The starting design is an antibody Fv against a transcriptional regulator from Thermodesulfobacteriota, of which the sequence here may be a single domain. All structures and binding outcomes come from computational prediction, not from measurement.

Target: MSQRAVEHCIGRLITDDQFRRMAGVSLSRACLQAGIDLTPAEINLLSLLDLGSLAQVSLCLDPGLHRTARRVGQ

Starting design: VH: QVQLVQSGAEVRKPGASVKVSCKASGDTSGSYEISWVRQAPGQGLEWMGGINSDIDSTNYAQAFQGRVTITANESTSTAYMELSSLRSEDTAIYYCARRPNFRPGSLYWGAGTLVTVSS VL: DIQMTQSPSTLSASIGDRVTITCRASEGVSYFLAWYQQKPGKAPKLLIYKASSLKSGAPSRFSGSGSGTDFTLTISSLQPDDFATYYCQQYGASPYTFGGGTKLEIK

Here is the predicted structure of the unmutated complex.
């Protein structure tokens, strides 16, 4: 377990719209796809956050801080 | 939104076990946590434990550790709470509450199941 | 376990009054605090989550405030429908403990 992984996950929830949407369905799956290693206890704790609030923060960020979604079918 | 339908009232003798069900219908998409909360007559609310569907992980309050088992069947959208070694102090209304992960404002309660333990 | 001390245990008030109920956690729980309303014979229902966020559909006269250890539920102008028992619950650390409740009665 690492402090860096928790920080990475929280940052990604704010900066990456696609990751945040996937996390709303399953954080454990979203983390697996993103290479973020969280313990079950950390996943349970982070699941208490309100993603609506994080999405509001994301909308206020400078566009350069948003992660670019990978393009599909270009 | 979500409706939670609990199984009917139960009467048990001391030393027996009881299993209460909680079936979800409506917007059941995504991962969630089911909590079990009891309320003895004239008393407050007491959190017993819960199960998180994302990780199939259970947590129990220490007062119930070893006597309570919480499970879920995803194919039927039904959670269960089993309490063993019943005593008269376990007479209470048992509620389930469902919270979608990451959406704490979407928490809903079942109507409760009365469990009476009498000698 | 985090103890939640809720006060007062009983509160008598009149229609139109401003009512305040407090809840103190024995350890900091950040903003992971909920308020519930329960009427006799009914399940509790969520009023406030995240310390201050009003549940959709709840009357705007309800508000919550606080963070860390000290939390407040306020009813700005008491209505007949508000006579009930109110519970706080911390959900920052398992077990997710409740306060002892505040029974709000008509004066």
């Amino acid at each position: 377990m690492s402090q860096r992984a928790v920080e990475h996950c929280i940052g990604r929830l704010i900066t990456d719209d696609q990751f945040r949407r996937m996390a709303g369905v399953s954080l454990s799956r979203a983390c697996l796809q993103a290479g973020i290693d969280l313990t079950p206890a950390e996943i349970n704790l982070l699941s208490l956050l309100d993603l609506g609030s994080l999405a509001q923060v994301s909308l206020c960020l400078d566009p350069g801080l948003h992660r670019t979604a990978r393009r599909v079918g270009q | 939104q979500v409706q939670l339908v609990q199984s009917g009232a139960e009467v048990r003798k001391p030393g027996a076990s009881v299993k209460v069900s909680c079936k979800a219908s409506g917007d059941t998409s995504g991962s969630y946590e089911i909590s079990w909360v009891r309320q003895a007559p004239g008393q407050g609310l007491e959190w017993m434990g819960g199960i998180n569907s994302d990780i199939d992980s259970t947590n129990y309050a220490q007062a119930f550790q070893g006597r309570v088992t919480i499970t879920a069947n995803e194919s039927t959208s039904t959670a269960y709470m089993e309490l063993s070694s019943l005593r008269s102090e376990d007479t209470a209304i048992y509620y389930c509450a469902r919270r979608p992960n990451f959406r704490p404002g979407s928490l809903y309660w079942g109507a409760g199941t009365l469990v009476t333990v009498s000698s | 376990d985090i103890q939640m001390t809720q006060s007062p245990s009983t509160l008598s008030a009149s229609i139109g009054d401003r009512v305040t109920i407090t809840c103190r956690a024995s350890e900091g729980v950040s903003y992971f605090l909920a308020w519930y309303q329960q009427k006799p014979g009914k399940a509790p229902k969520l009023l406030i989550y995240k310390a201050s966020s009003l549940k959709s559909g709840a009357p705007s006269r309800f508000s919550g405030s606080g963070s860390g250890t000290d939390f407040t539920l306020t009813i700005s102008s008491l209505q007949p429908d508000d006579f009930a028992t109110y519970y706080c619950q911390q959900y920052g650390a398992s077990p997710y403990t409740f306060g002892g409740g505040t029974k709000l009665e008509i004066k």

Binder residues carry H: or L: for the heavy or light chain, and target residues have no prefix. Numbering is sequential along each chain.

The Fv sits on a mostly helical surface. In CDR-H1, H:S31 hydrogen-bonds to the backbone of V25. In CDR-H2, H:N52 bonds to N44, H:D54 bonds to the stretch from S26 to S28, and H:I55 rests against P40, I43 and N44. CDR-H3 places H:F102 among A23, L27, L46, S47, L49 and L51, flanked by H:N101 on S47 and H:P104 on D50. From the light chain, L:F32 covers L48, while L:K50 forms a salt bridge with D50 and a hydrogen bond with S53.

Each mutant is built on and compared with the template, the best design so far.

## H:S31W

H:S31W is predicted to lower affinity. The serine bonds to the V25 backbone, whereas the tryptophan mutant has no reliable pose. A bulky indole probably cannot fit where the loop runs so close to the target's main chain.

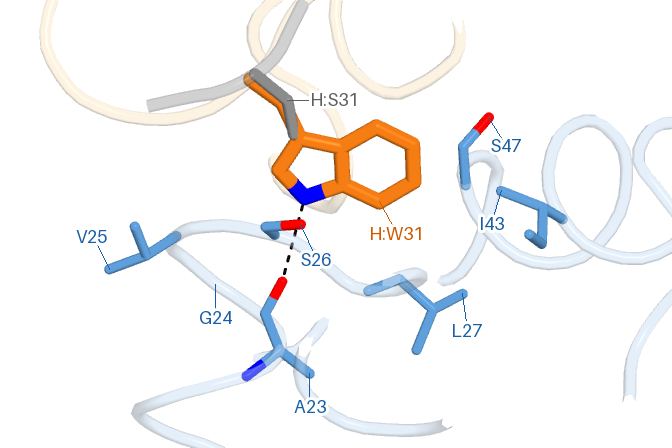
H:S31W near target V25 and S26, with the old side chain gray, the new one orange and target residues blue. Here and below, any dashes link polar atoms that lie close in one sampled model; the discussion ignores those that don't recur across predictions.

## H:I55Y/H:R99F

This mutant is predicted to bind far less tightly than the template. H:I55 lies against P40, I43 and N44, while H:R99 in CDR-H3 only grazes S47 and L48. The mutant cannot be placed with confidence. Either aromatic ring might crowd the interface, but their effects cannot be separated.

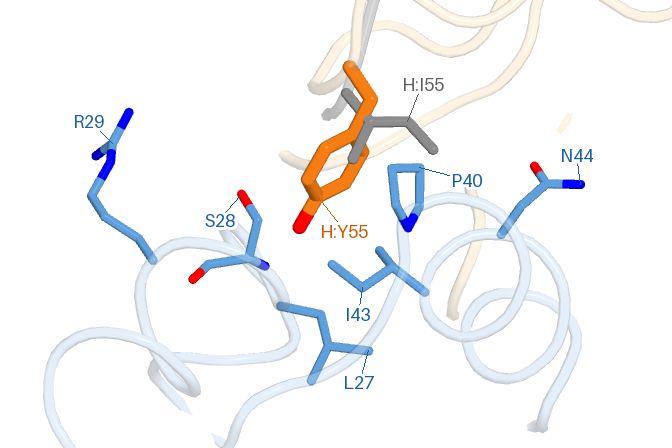
H:I55Y, overlaid on the template's pose, near target P40, I43 and N44.

## H:N101G/L:Y91Q

Together, these changes sharply reduce predicted binding. H:N101 leans on S47, and L:Y91 in CDR-L3 brushes L48. No dependable pose emerges. Glycine removes a side chain and may loosen CDR-H3, though losing the tyrosine ring could also matter.

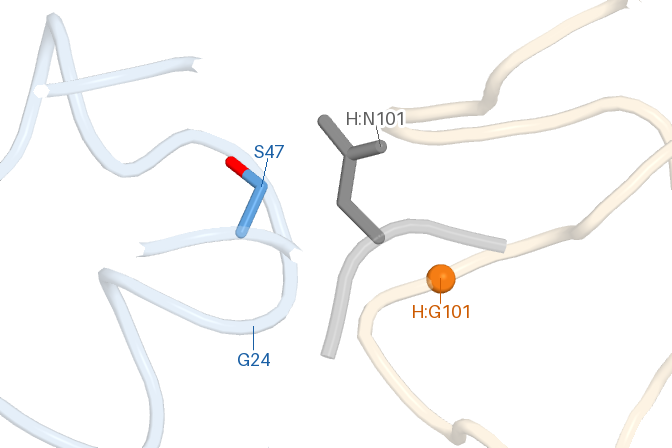
H:N101G, overlaid on the template's pose, beside target G24 and S47.

## H:G30V/H:L107V

For H:G30V/H:L107V, predicted affinity improves. H:V30 lightly touches G24 and V25, where glycine reached only V25. Position H:107 in CDR-H3 has no lasting target contact with either residue. Elsewhere, the H:D54 backbone gains a hydrogen bond to S28. The direct contacts explain little, so the benefit may lie in loop shape. Neither change can be credited alone, and both enter the template.

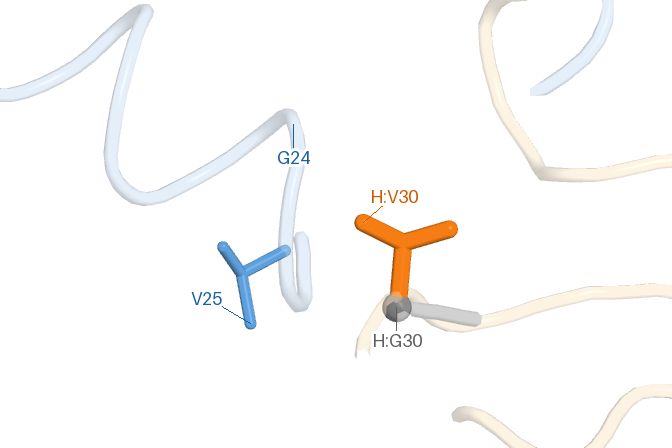
H:G30V beside target G24 and V25.

## H:N101S/H:F102G

This pair makes the binder a weaker predicted partner for the target. In the template, the H:F102 ring fills a largely hydrophobic pocket, now also reaching L13. Glycine keeps the backbone hydrogen bonds to S47 and L51 but gives up all that packing. H:S101 merely skims G24 and S47, and the H:D54 backbone bond to S28 disappears. Either change could account for the decline.

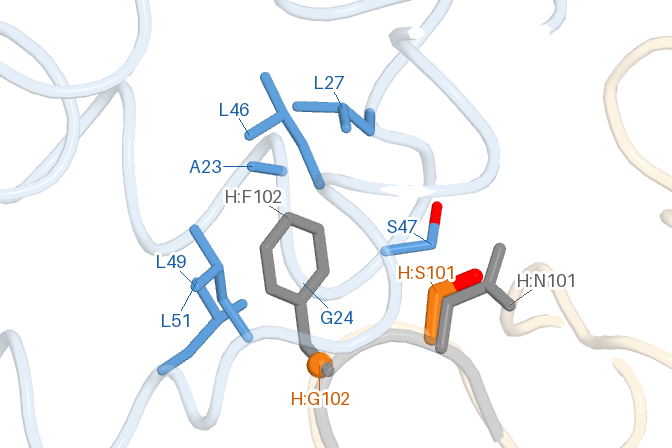
H:N101S/H:F102G among target A23, G24, L27, S47, L49 and L51.

## H:N101S

With H:N101S alone, the modelled interface binds worse. Firm contact with S47 again gives way to a light touch on G24 and S47, and H:D54 again loses its backbone bond to S28. Asparagine's extra reach seems to help seat the binder. Because serine is enough to cause a decline, the previous result cannot be pinned on H:F102G.

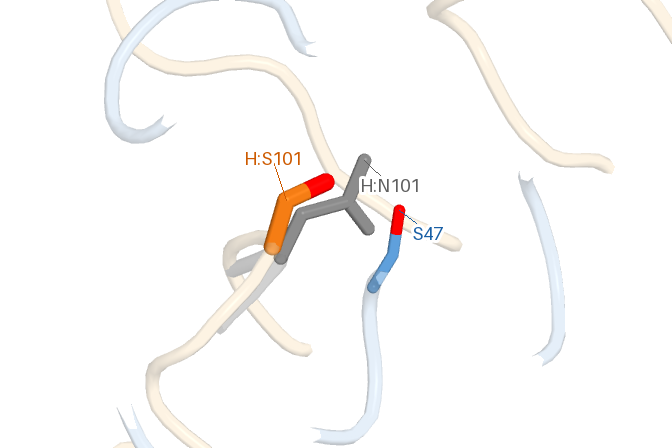
H:N101S beside target S47.

## H:D54L/H:F102W

H:D54L/H:F102W is predicted to cost a great deal of affinity. The mutant has no trustworthy pose. Leucine cannot reproduce the aspartate's side-chain hydrogen bonds around S26 to S28, and tryptophan may overfill the pocket that holds H:F102. Their shares of the loss are unknown.

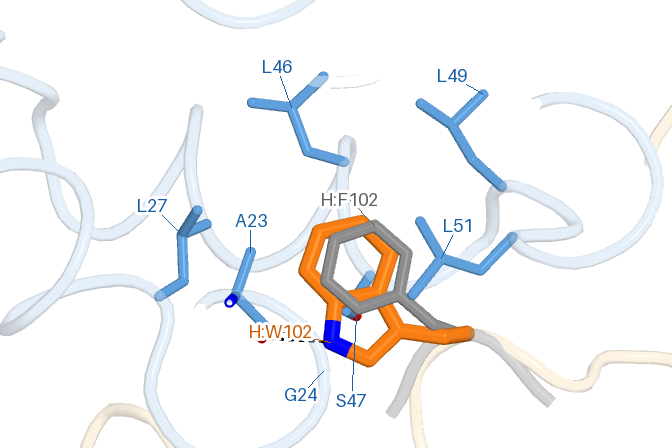
H:F102W among target A23, L27, L46, L49 and L51.

## H:F102L

The H:F102L complex is predicted to bind more tightly than the template. Leucine retains packing with A23, S47, L49 and L51 and the backbone bonds to S47 and L51, but no longer reaches L13, L27 or L46. Lost contacts do not explain a gain; perhaps leucine fits the pocket with less strain than a rigid ring. H:F102L joins the template.

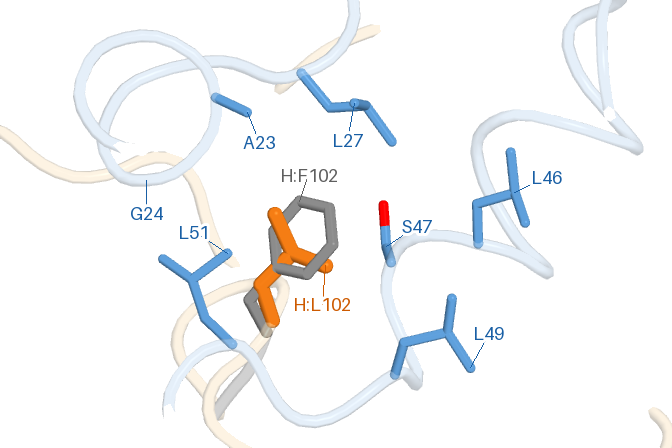
H:F102L among target A23, L27, S47, L49 and L51.

## H:D54S

In this binder, H:D54S reduces predicted binding. The aspartate bonds to S26 and S28 and to the backbone of L27 and S28, whereas serine only grazes S28. H:S31 picks up packing and a hydrogen bond with S26, apparently too little to compensate. A carboxylate suits this spot, where a loop meets a helix, probably because it can accept bonds from hydroxyls and backbone amides at once.

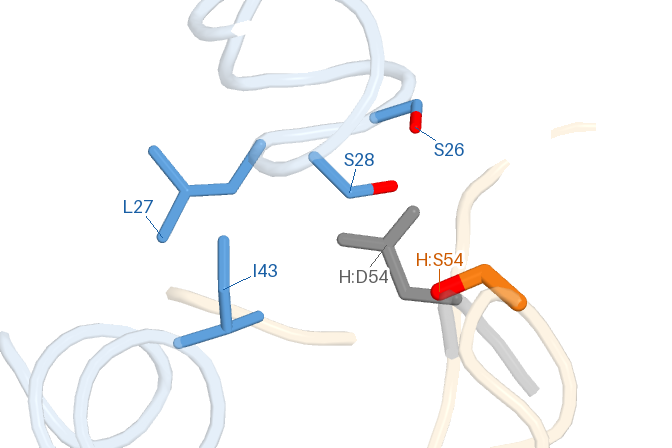
H:D54S beside target S26, L27 and S28.

## H:N52D

For H:N52D, computed affinity declines. The hydrogen bond to N44 fades to marginal contact, and H:D54 loses its backbone bond to S28, although H:I55 regains packing on N44. Aspartate is similar in shape to asparagine but lacks the donor amide and adds a negative charge near H:D54. Either difference could matter.

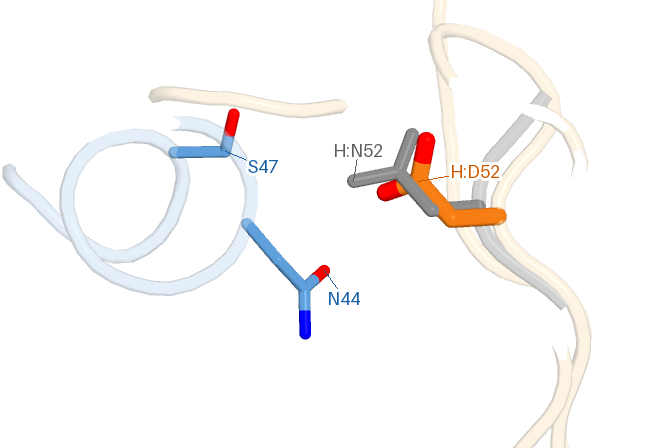
H:N52D near target N44 and S47.

## H:I55L/H:L102I

These changes leave the binder far weaker in predicted binding. In the template, H:I55 contacts P40 and I43, and H:L102 occupies the pocket. The mutant yields no convincing pose. Each change keeps size and hydrophobicity while moving a branch point, so shape appears important at one or both sites.

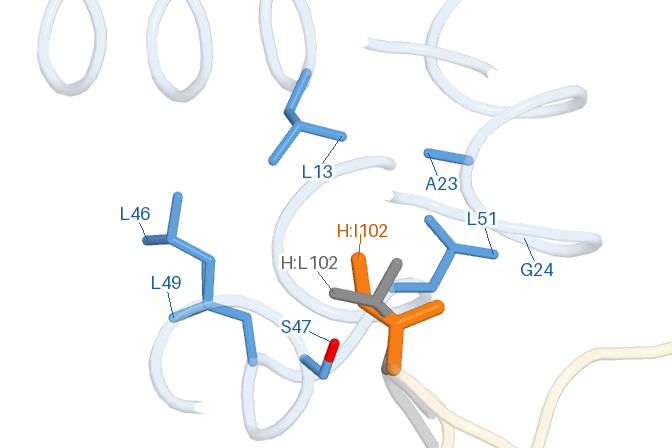
H:L102I among target L13, A23, S47, L49 and L51.

## H:L102I

With H:L102I alone, the modelled interface binds far worse. The contacts do not show why: isoleucine keeps leucine's packing partners and backbone bonds, and adds L27. Branching next to the main chain, which neither leucine nor phenylalanine has, may strain the loop. This change could account for the previous loss, leaving the effect of H:I55L unresolved.

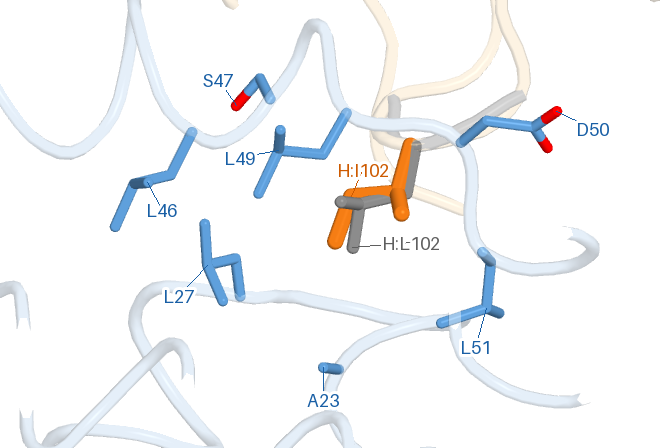
H:L102I among target A23, L27, S47, L49 and L51.

## H:S29M/H:S57Q

This pair is predicted to be about neutral for affinity. H:M29 brushes V25 just as serine did. H:Q57 gives up the hydrogen bond that H:S57 makes to N44 in the template and lightly touches P40 and A41, while H:I55 gains packing on N44. These positions may be tolerant, or the effects may cancel. The template stays unchanged.

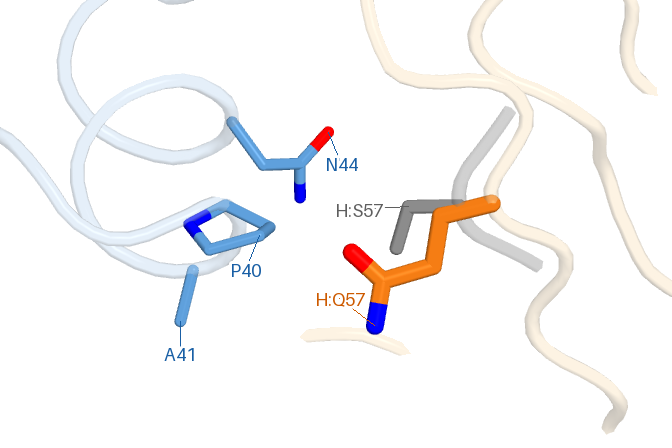
H:S57Q near target P40, A41 and N44.

## H:R103P

The H:R103P complex is expected to bind much less tightly than the template. The arginine lies against G24 and bonds to its backbone, but the proline mutant has no credible pose. Proline cannot donate a hydrogen bond and, directly before H:P104, probably distorts the loop carrying H:L102.

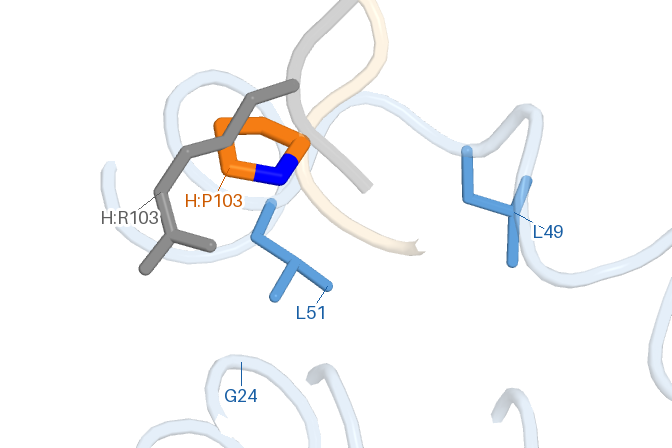
H:R103P near target G24, L49 and L51.

## H:E33R

H:E33R boosts predicted binding. The glutamate in CDR-H1 makes no consistent target contact. Arginine bonds to S47 and to the side chain and backbone of N44, and lies against L48. H:I55 also gains packing on N44. These partners are uncharged, so the advantage probably comes from arginine's reach and hydrogen-bond donors. The change is kept.

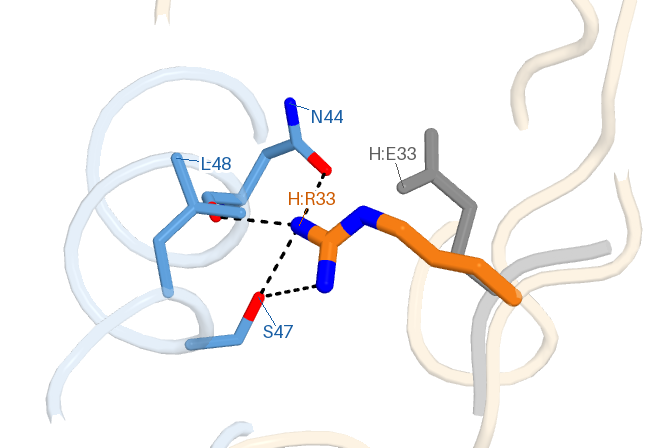
H:E33R beside target N44, S47 and L48.

## The final design

The best design overall is H:G30V/H:E33R/H:F102L/H:L107V. Its interface is modelled with confidence, and it is predicted to bind far better than the starting design.

Final design: VH: QVQLVQSGAEVRKPGASVKVSCKASGDTSVSYRISWVRQAPGQGLEWMGGINSDIDSTNYAQAFQGRVTITANESTSTAYMELSSLRSEDTAIYYCARRPNLRPGSVYWGAGTLVTVSS VL: DIQMTQSPSTLSASIGDRVTITCRASEGVSYFLAWYQQKPGKAPKLLIYKASSLKSGAPSRFSGSGSGTDFTLTISSLQPDDFATYYCQQYGASPYTFGGGTKLEIK

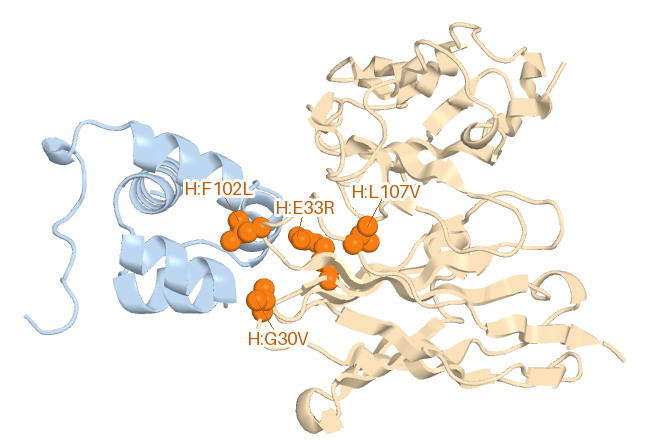
The final complex, with the target pale blue, the binder pale orange and side chains that differ from the start as orange spheres.

## What the target wants

The predictions favor leucine at H:102, in the pocket formed by A23, S47, L49 and L51, with its backbone bonded to S47 and L51. Phenylalanine serves less well, and isoleucine does far worse than leucine. On either side, they favor keeping H:N101 against S47 and H:R103 against G24.

Around the pocket, they favor well-matched polar groups: a long donor, arginine, at H:33 for N44 and S47; a neutral amide at H:52 for N44; a carboxylate at H:54 for S26 to S28; and a small serine at H:31 beside V25. The valines at H:30 and H:107 are supported only as a pair. H:I55 on P40 and I43, L:F32 on L48 and L:K50 on D50 complete the interface, though none is varied alone.

The predictions argue against bulk at H:31, negative charge at H:52, shortening H:54 or H:101 to serine, branching next to the backbone at H:102, and proline at H:103.